Interviewer: The target is a helix-turn-helix transcriptional regulator from Allomuricauda: MADKRSIETFQDVATYLKEWRKGNNISQEEFSRFAKVQRTWYSKIERGQAENITLNSLLKLLNEMGCELVIKDTHA

The starting binder is a nanobody, numbered sequentially along its chain: QVQLVESGGGLVQAGGSLRLSCAASGSISSKSIRGWYRQAPGKQRELVAAISASGNTYYADSVKGRFTLSRDNAKNTVYLQMNSLKPEDTAVYYCNVFDGEFYWGQGTQVTVSS

Computed backbone of the complex, before any changes:
Amino acid sequence: MADKRSIETFQDVATYLKEWRKGNNISQEEFSRFAKVQRTWYSKIERGQAENITLNSLLKLLNEMGCELVIKDTHA
Amino acid sequence: QVQLVESGGGLVQAGGSLRLSCAASGSISSKSIRGWYRQAPGKQRELVAAISASGNTYYADSVKGRFTLSRDNAKNTVYLQMNSLKPEDTAVYYCNVFDGEFYWGQGTQVTVSS
């Protein structure tokens, strides 16, 4: 059963990552080592501070988490 | 529905080696994140090792250089090779998987005698 989420803002991505981290009971430090990112950079993501987040860096992080972004045509 | 079965635990002398296995049954993505945790009596559970969808690994400082996590996606199984075991590695080892939800195994006992 795949977990799919509608993304309206950057905060929706941040919430998903935080849920994963907290559900797995690991710290931001441990998560950052796992995902091979800097802890301070990741901490900004979880706080919703996206001013220096590129799409490429976000996609790289999501791929490490086994996630992908899907563009869906909603012309129903 | 996912079920996780750990195996390979047991009693071993300090300096010895064990290989833990965690087989997953049910539908689970080959991109799922897999991890191993351990808990000694009276202590908090700690993350020991994890492997990402791309194969990146994380190891706790206390096991780095001694433990190696690998995965076999064809068998839906992850392995934790534990070398140079110490008495402080004694704990129940749990595997988990995250695939939209968290799934946990029942645990396998590892006891390292001095």

Where is the site?

Designer: It spans the target's helical residues Tyr16, Trp20, Asn24, Glu30, Arg33, Phe34 and Leu62 to Met65, plus loop residues Met1 to Asp3, Ile26, Lys36, Gly66 and Cys67. The starting binder has no reliable placement. Every structure and outcome here is computed, with no experimental confirmation.

Interviewer: Rate I33A in CDR1 with F98I in CDR3 as positive, negative or null for predicted affinity.

Designer: Null, most likely. Both side chains shrink, and the binder's placement stays uncertain. The start remains the running best.

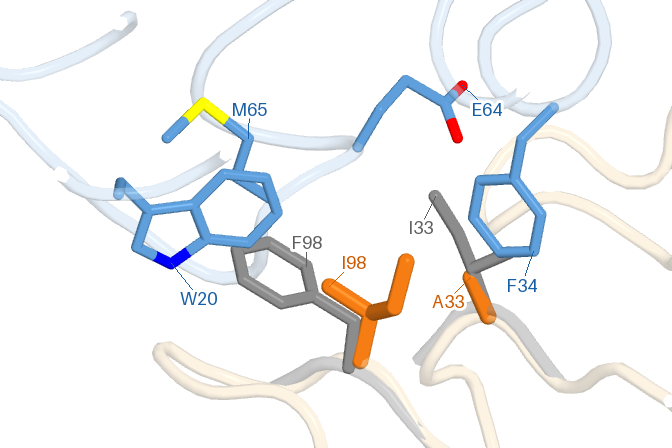
F98I and I33A near target Trp20 and Phe34, old binder overlaid on the new pose, with old side chains gray, new ones orange and target residues blue. Only one of the repeated predictions is pictured each time, with dashes for its possible hydrogen bonds; the text goes by what most predictions agree on, which may be fewer bonds.

Interviewer: Is I33A alone expected to increase affinity?

Designer: No, little change is expected. There are still no dependable contacts to interpret, and the start stays.

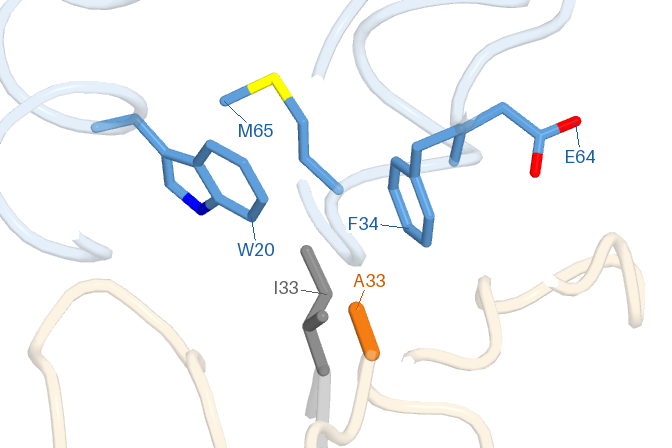
I33A with target Trp20, Phe34, Glu64 and Met65.

Interviewer: By your best estimate, does Y58L in CDR2 with F102Y in CDR3 strengthen, weaken or preserve binding?

Designer: Strengthens, by this estimate, giving a new running best. A defined pose appears, with binder Leu58 against target Ile26 and Phe34, and binder Tyr102 against target Met1 and Ala2. Leucine plausibly suits that hydrophobic pair, though neither change is isolated.

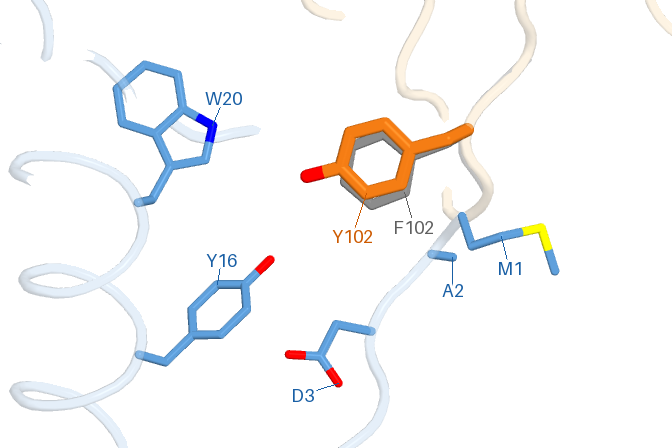
F102Y near target Met1 and Ala2, old binder overlaid on the new pose.

Interviewer: Hypothetically, would S52Y with L58A, both in CDR2, make binding worse or better?

Designer: Much worse, in the prediction, so both are dropped. Binder Ser52 and Leu58 both rest against target Phe34 beforehand, and the variant has no settled pose. Tyrosine may crowd that spot while alanine leaves a gap.

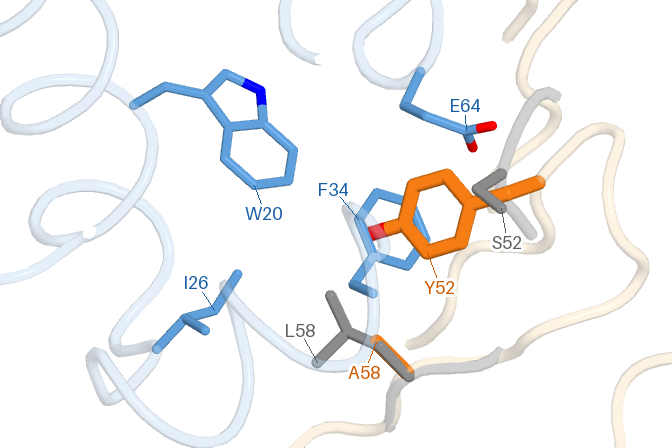
S52Y and L58A overlaid on the earlier pose, near target Ile26 and Phe34.

Interviewer: How would you rate S52E with S54I in CDR2?

Designer: Strongly negative for predicted affinity. The pose becomes uncertain, and neither is kept. Binder Ser54 has a hydrogen bond to target Glu64 that isoleucine's side chain cannot make, and a glutamate at 52 might repel that same acid.

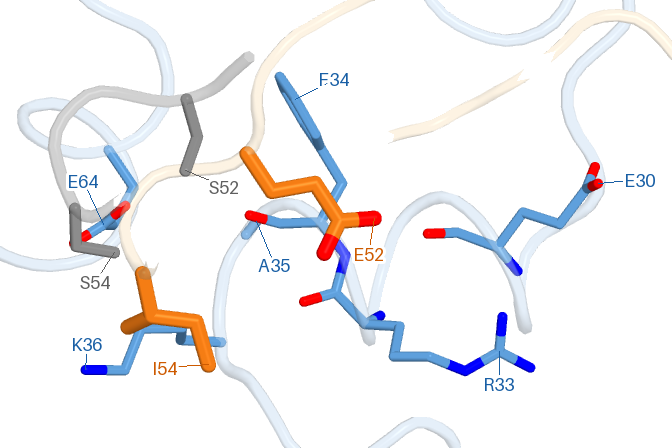
S52E and S54I overlaid on the earlier pose, near target Phe34 and Glu64.

Interviewer: Are S52R and L58N expected to increase affinity?

Designer: No, a large decrease is expected, so the running best stands. The binder again loses its defined placement. Arginine may be too long for the serine's spot, and polar asparagine probably replaces leucine poorly beside target Ile26 and Phe34.

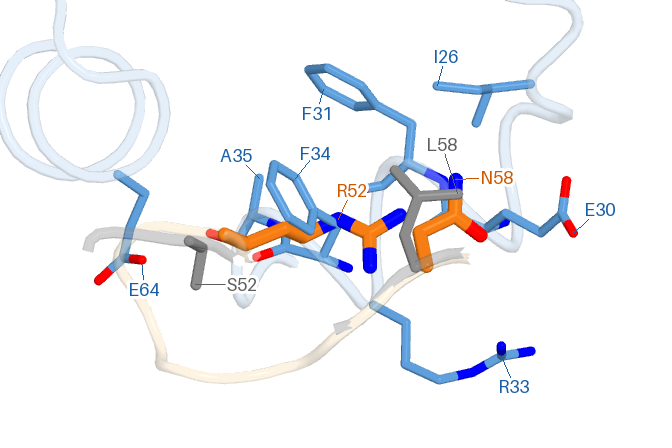
S52R and L58N overlaid on the earlier pose, near target Ile26 and Phe34.

Interviewer: What is your estimate for K31N and R34M in CDR1, with E101V in CDR3?

Designer: They strengthen predicted binding, and all carry forward. None of the three original charged residues has a steady contact. Binder Asn31 now hydrogen-bonds to target Asn63 and the backbones of Asn63 and Cys67, and lies against Gly66. Binder Met34 still has no steady contact, and Val101 only grazes target Asp3. Binder Gly100 also gains a backbone-to-backbone hydrogen bond with target Gly66. The short amide at 31 looks well matched, but the credit stays with the trio.

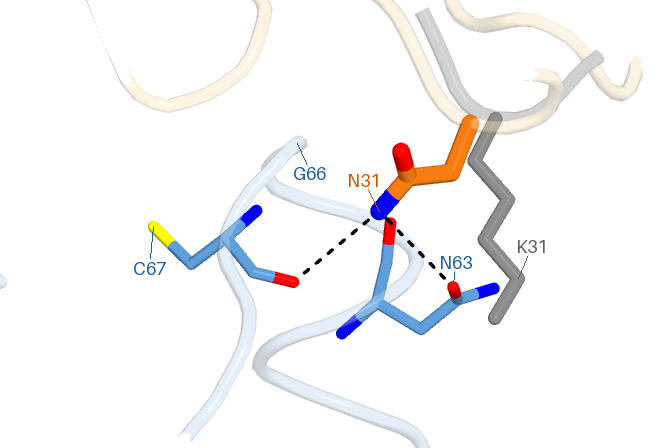
K31N with target Asn63, Gly66 and Cys67.

Interviewer: Would D99T in CDR3 make binding worse or better?

Designer: Better, as modelled, and it joins the running best. Either residue only brushes target Gly66, so the effect seems indirect, perhaps through loop shape. Binder Phe98 trades target Gly66 for Trp20, while the binder's Gly100 backbone and Tyr102 gain hydrogen bonds to target Tyr16 and Asn24, respectively.

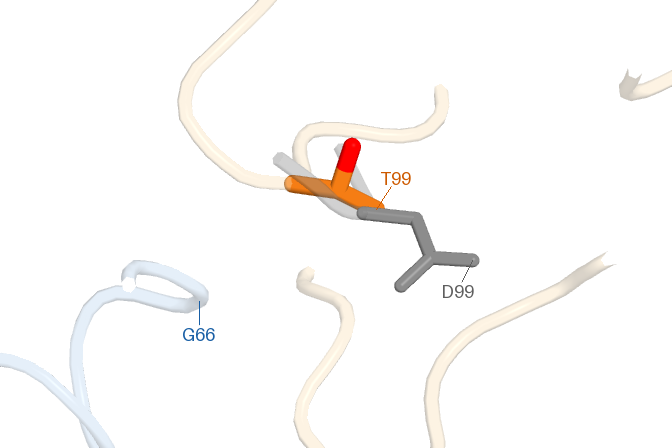
D99T with target Gly66.

Interviewer: Rate I51F in CDR2 with T99Q.

Designer: Negative for affinity, most likely, so neither stays. Old and new side chains alike only skim the target, at Phe34 and Gly66, respectively. CDR2 gains hydrogen bonds, but binder Asn31 loses its bond to the target's Asn63 backbone, and binder Phe98 leaves target Trp20. Those losses may outweigh the gains.

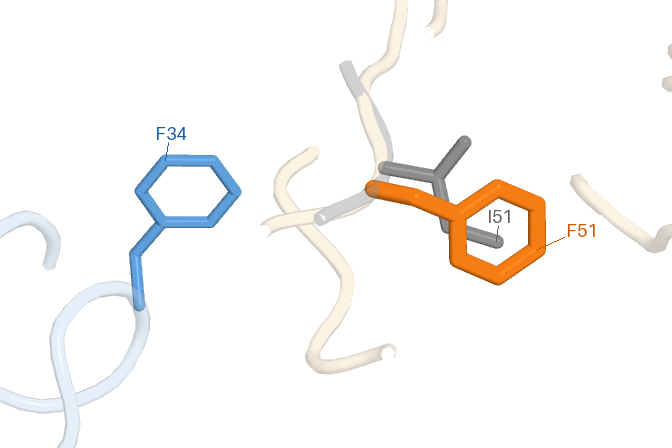
I51F with target Phe34.

Interviewer: Is S32A in CDR1 with V101Y expected to increase affinity?

Designer: Yes, an increase is expected, and this becomes the running best. Binder Ala32 lightly touches target Gly66, where serine has no steady contact. Binder Tyr101 lies against target Met1 and Ala2, whereas valine meets Asp3. The ring may offer useful surface, but either change could be responsible.

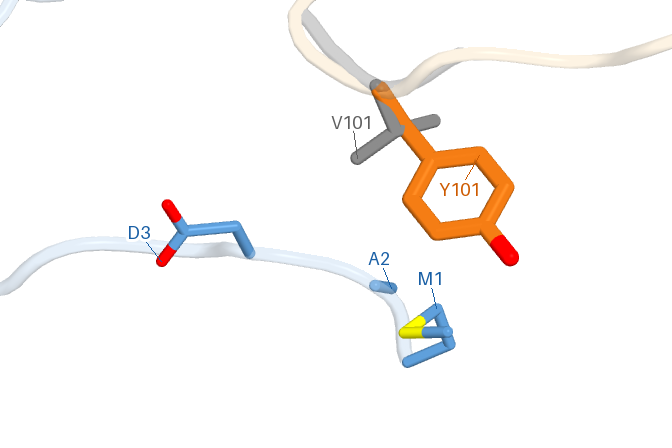
V101Y with target Met1, Ala2 and Asp3.

Interviewer: Does A50K in CDR2 strengthen, weaken or preserve binding?

Designer: Weakens it greatly, by this estimate, and it is discarded. The alanine just reaches target Phe34. Lysine hydrogen-bonds to target Asn24, but binder Tyr37, Leu47 and Phe98 lose their packing against target Asn24, Ile26 and Trp20, respectively. A charge probably sits badly in this largely hydrophobic area.

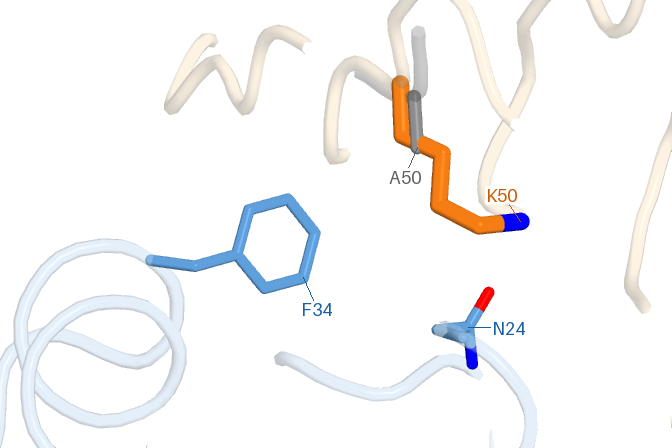
A50K with target Asn24 and Phe34.

Interviewer: Would S52M, L58Y and F98V together be worse or better?

Designer: Far worse for predicted binding, and none is kept. They replace binder residues touching target Phe34, Glu64, Ile26 and Trp20, and no reliable pose remains. Methionine cannot copy the hydrogen bond from binder Ser52 to target Glu64, and valine has less reach than phenylalanine, but the causes cannot be separated.

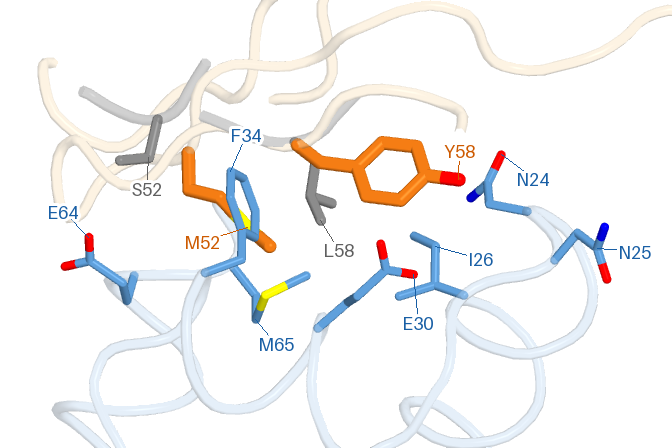
L58Y and S52M overlaid on the earlier pose, near target Ile26, Phe34 and Glu64.

Interviewer: How do you rate F98L with Y101G?

Designer: Negative for predicted affinity, so both aromatics stay. Binder Leu98 keeps only marginal contact with target Trp20, and Gly101 exchanges target Met1 and Ala2 for a faint touch on Asp3. Binder Tyr102 also loses target Trp20, and binder Gly100 its bond to target Tyr16. Less ring surface and a floppier loop could both contribute.

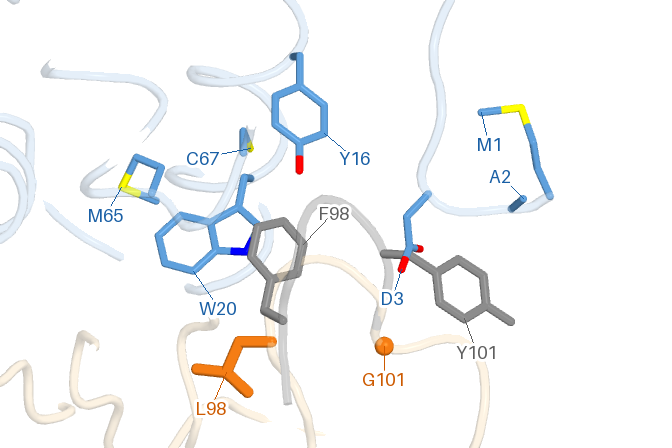
F98L and Y101G with target Met1, Ala2 and Trp20.

Interviewer: Is Y101E expected to increase affinity?

Designer: No, essentially no change is expected, and the running best holds. Glutamate keeps contact with target Ala2 but not Met1. So the ring at binder position 101 seems dispensable, which points toward F98L or glycine's flexibility in the previous variant.

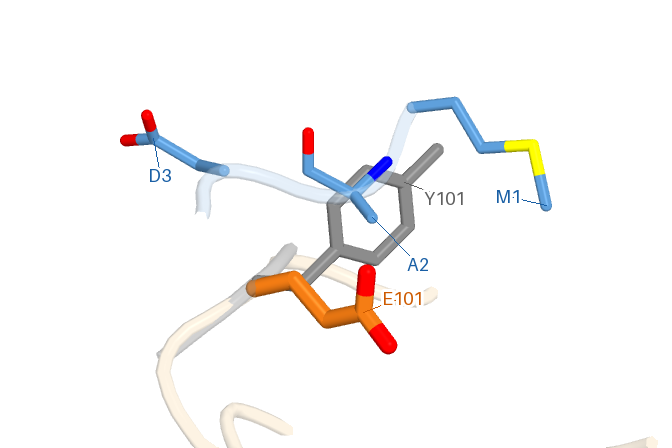
Y101E with target Met1, Ala2 and Asp3.

Interviewer: What is your estimate for A50M?

Designer: It preserves predicted binding, and alanine stays. Methionine reaches further, nestling against target Trp20 and Phe34, but binder Leu47 loses target Asn24 and binder Gly100 loses its bond to target Tyr16. Since a long neutral chain is tolerated, lysine's problem is more likely charge than size.

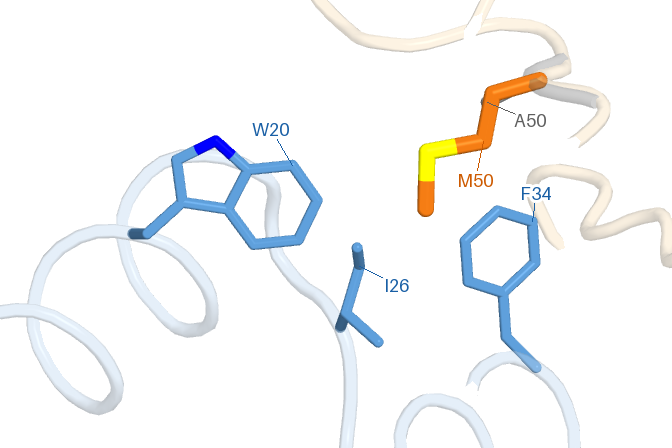
A50M with target Trp20, Ile26 and Phe34.

Interviewer: Would S52T with T57Q in CDR2 be worse or better?

Designer: Neither, in the prediction, so they are not carried forward. Binder Thr52 retains serine's contact with target Phe34 and hydrogen bond to Glu64, probably because it is also small and bears a hydroxyl. Binder position 57 stays peripheral, grazing target Phe34 with either residue.

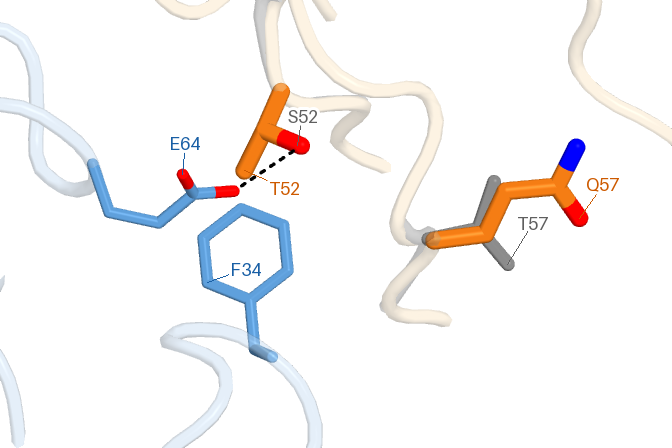
S52T and T57Q with target Phe34 and Glu64.

Interviewer: Rate A32K with N56F, in CDR1 and CDR2.

Designer: Strongly negative for affinity, most likely, and both are dropped. Binder Asn56 hydrogen-bonds to target Glu64 and the Phe34 backbone, whereas phenylalanine keeps only the contact with target Lys36. Binder Lys32 gains a bond to the target's Gly66 backbone, but the pose shifts and binder Asn31 loses target Asn63. Disrupting both polar anchors plausibly explains the drop.

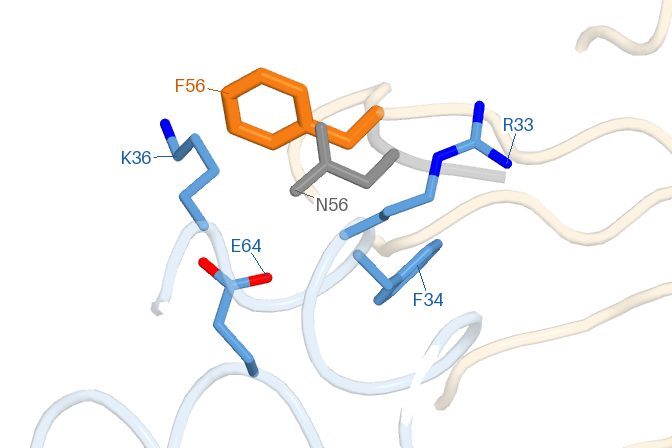
N56F with target Phe34, Lys36 and Glu64.

Interviewer: Which design comes out best overall?

Designer: The one carrying K31N, S32A, R34M, Y58L, D99T, E101Y and F102Y. Its predicted binding is far better than the start's, with moderate confidence in the interface. Its sequence is: QVQLVESGGGLVQAGGSLRLSCAASGSISSNAIMGWYRQAPGKQRELVAAISASGNTLYADSVKGRFTLSRDNAKNTVYLQMNSLKPEDTAVYYCNVFTGYYYWGQGTQVTVSS

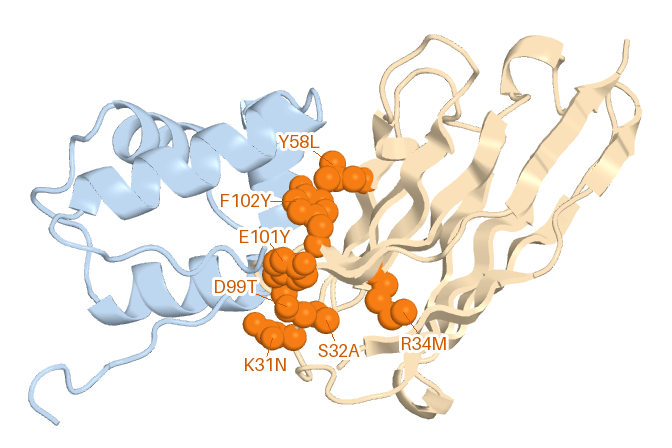
The final complex, target pale blue and binder pale orange, with side chains that differ from the start as orange spheres.

Interviewer: What does this target want from a binder?

Designer: The predictions favor hydrophobic cover for target Ile26 and Phe34, supplied by binder Leu58, Leu47 and Ile33, and aromatics against target Trp20, supplied by binder Phe98 and Tyr102. Around these they favor short polar side chains: binder Ser52, Ser54 and Asn56 bonding to target Glu64, and binder Asn31 to target Asn63 and nearby backbone. Threonine is favored over aspartate at binder position 99, apparently indirectly. The binder's framework takes part too, with Tyr37 bonding to target Asn24 and Lys64 forming a salt bridge with target Glu30.

Binder position 101 accepts tyrosine or glutamate, and 50 accepts alanine or methionine. The predictions disfavor lysine at 50. They also argue against large residues at 52, replacing Leu58 or Asn56, and shrinking Phe98, although those warnings all come from combined changes.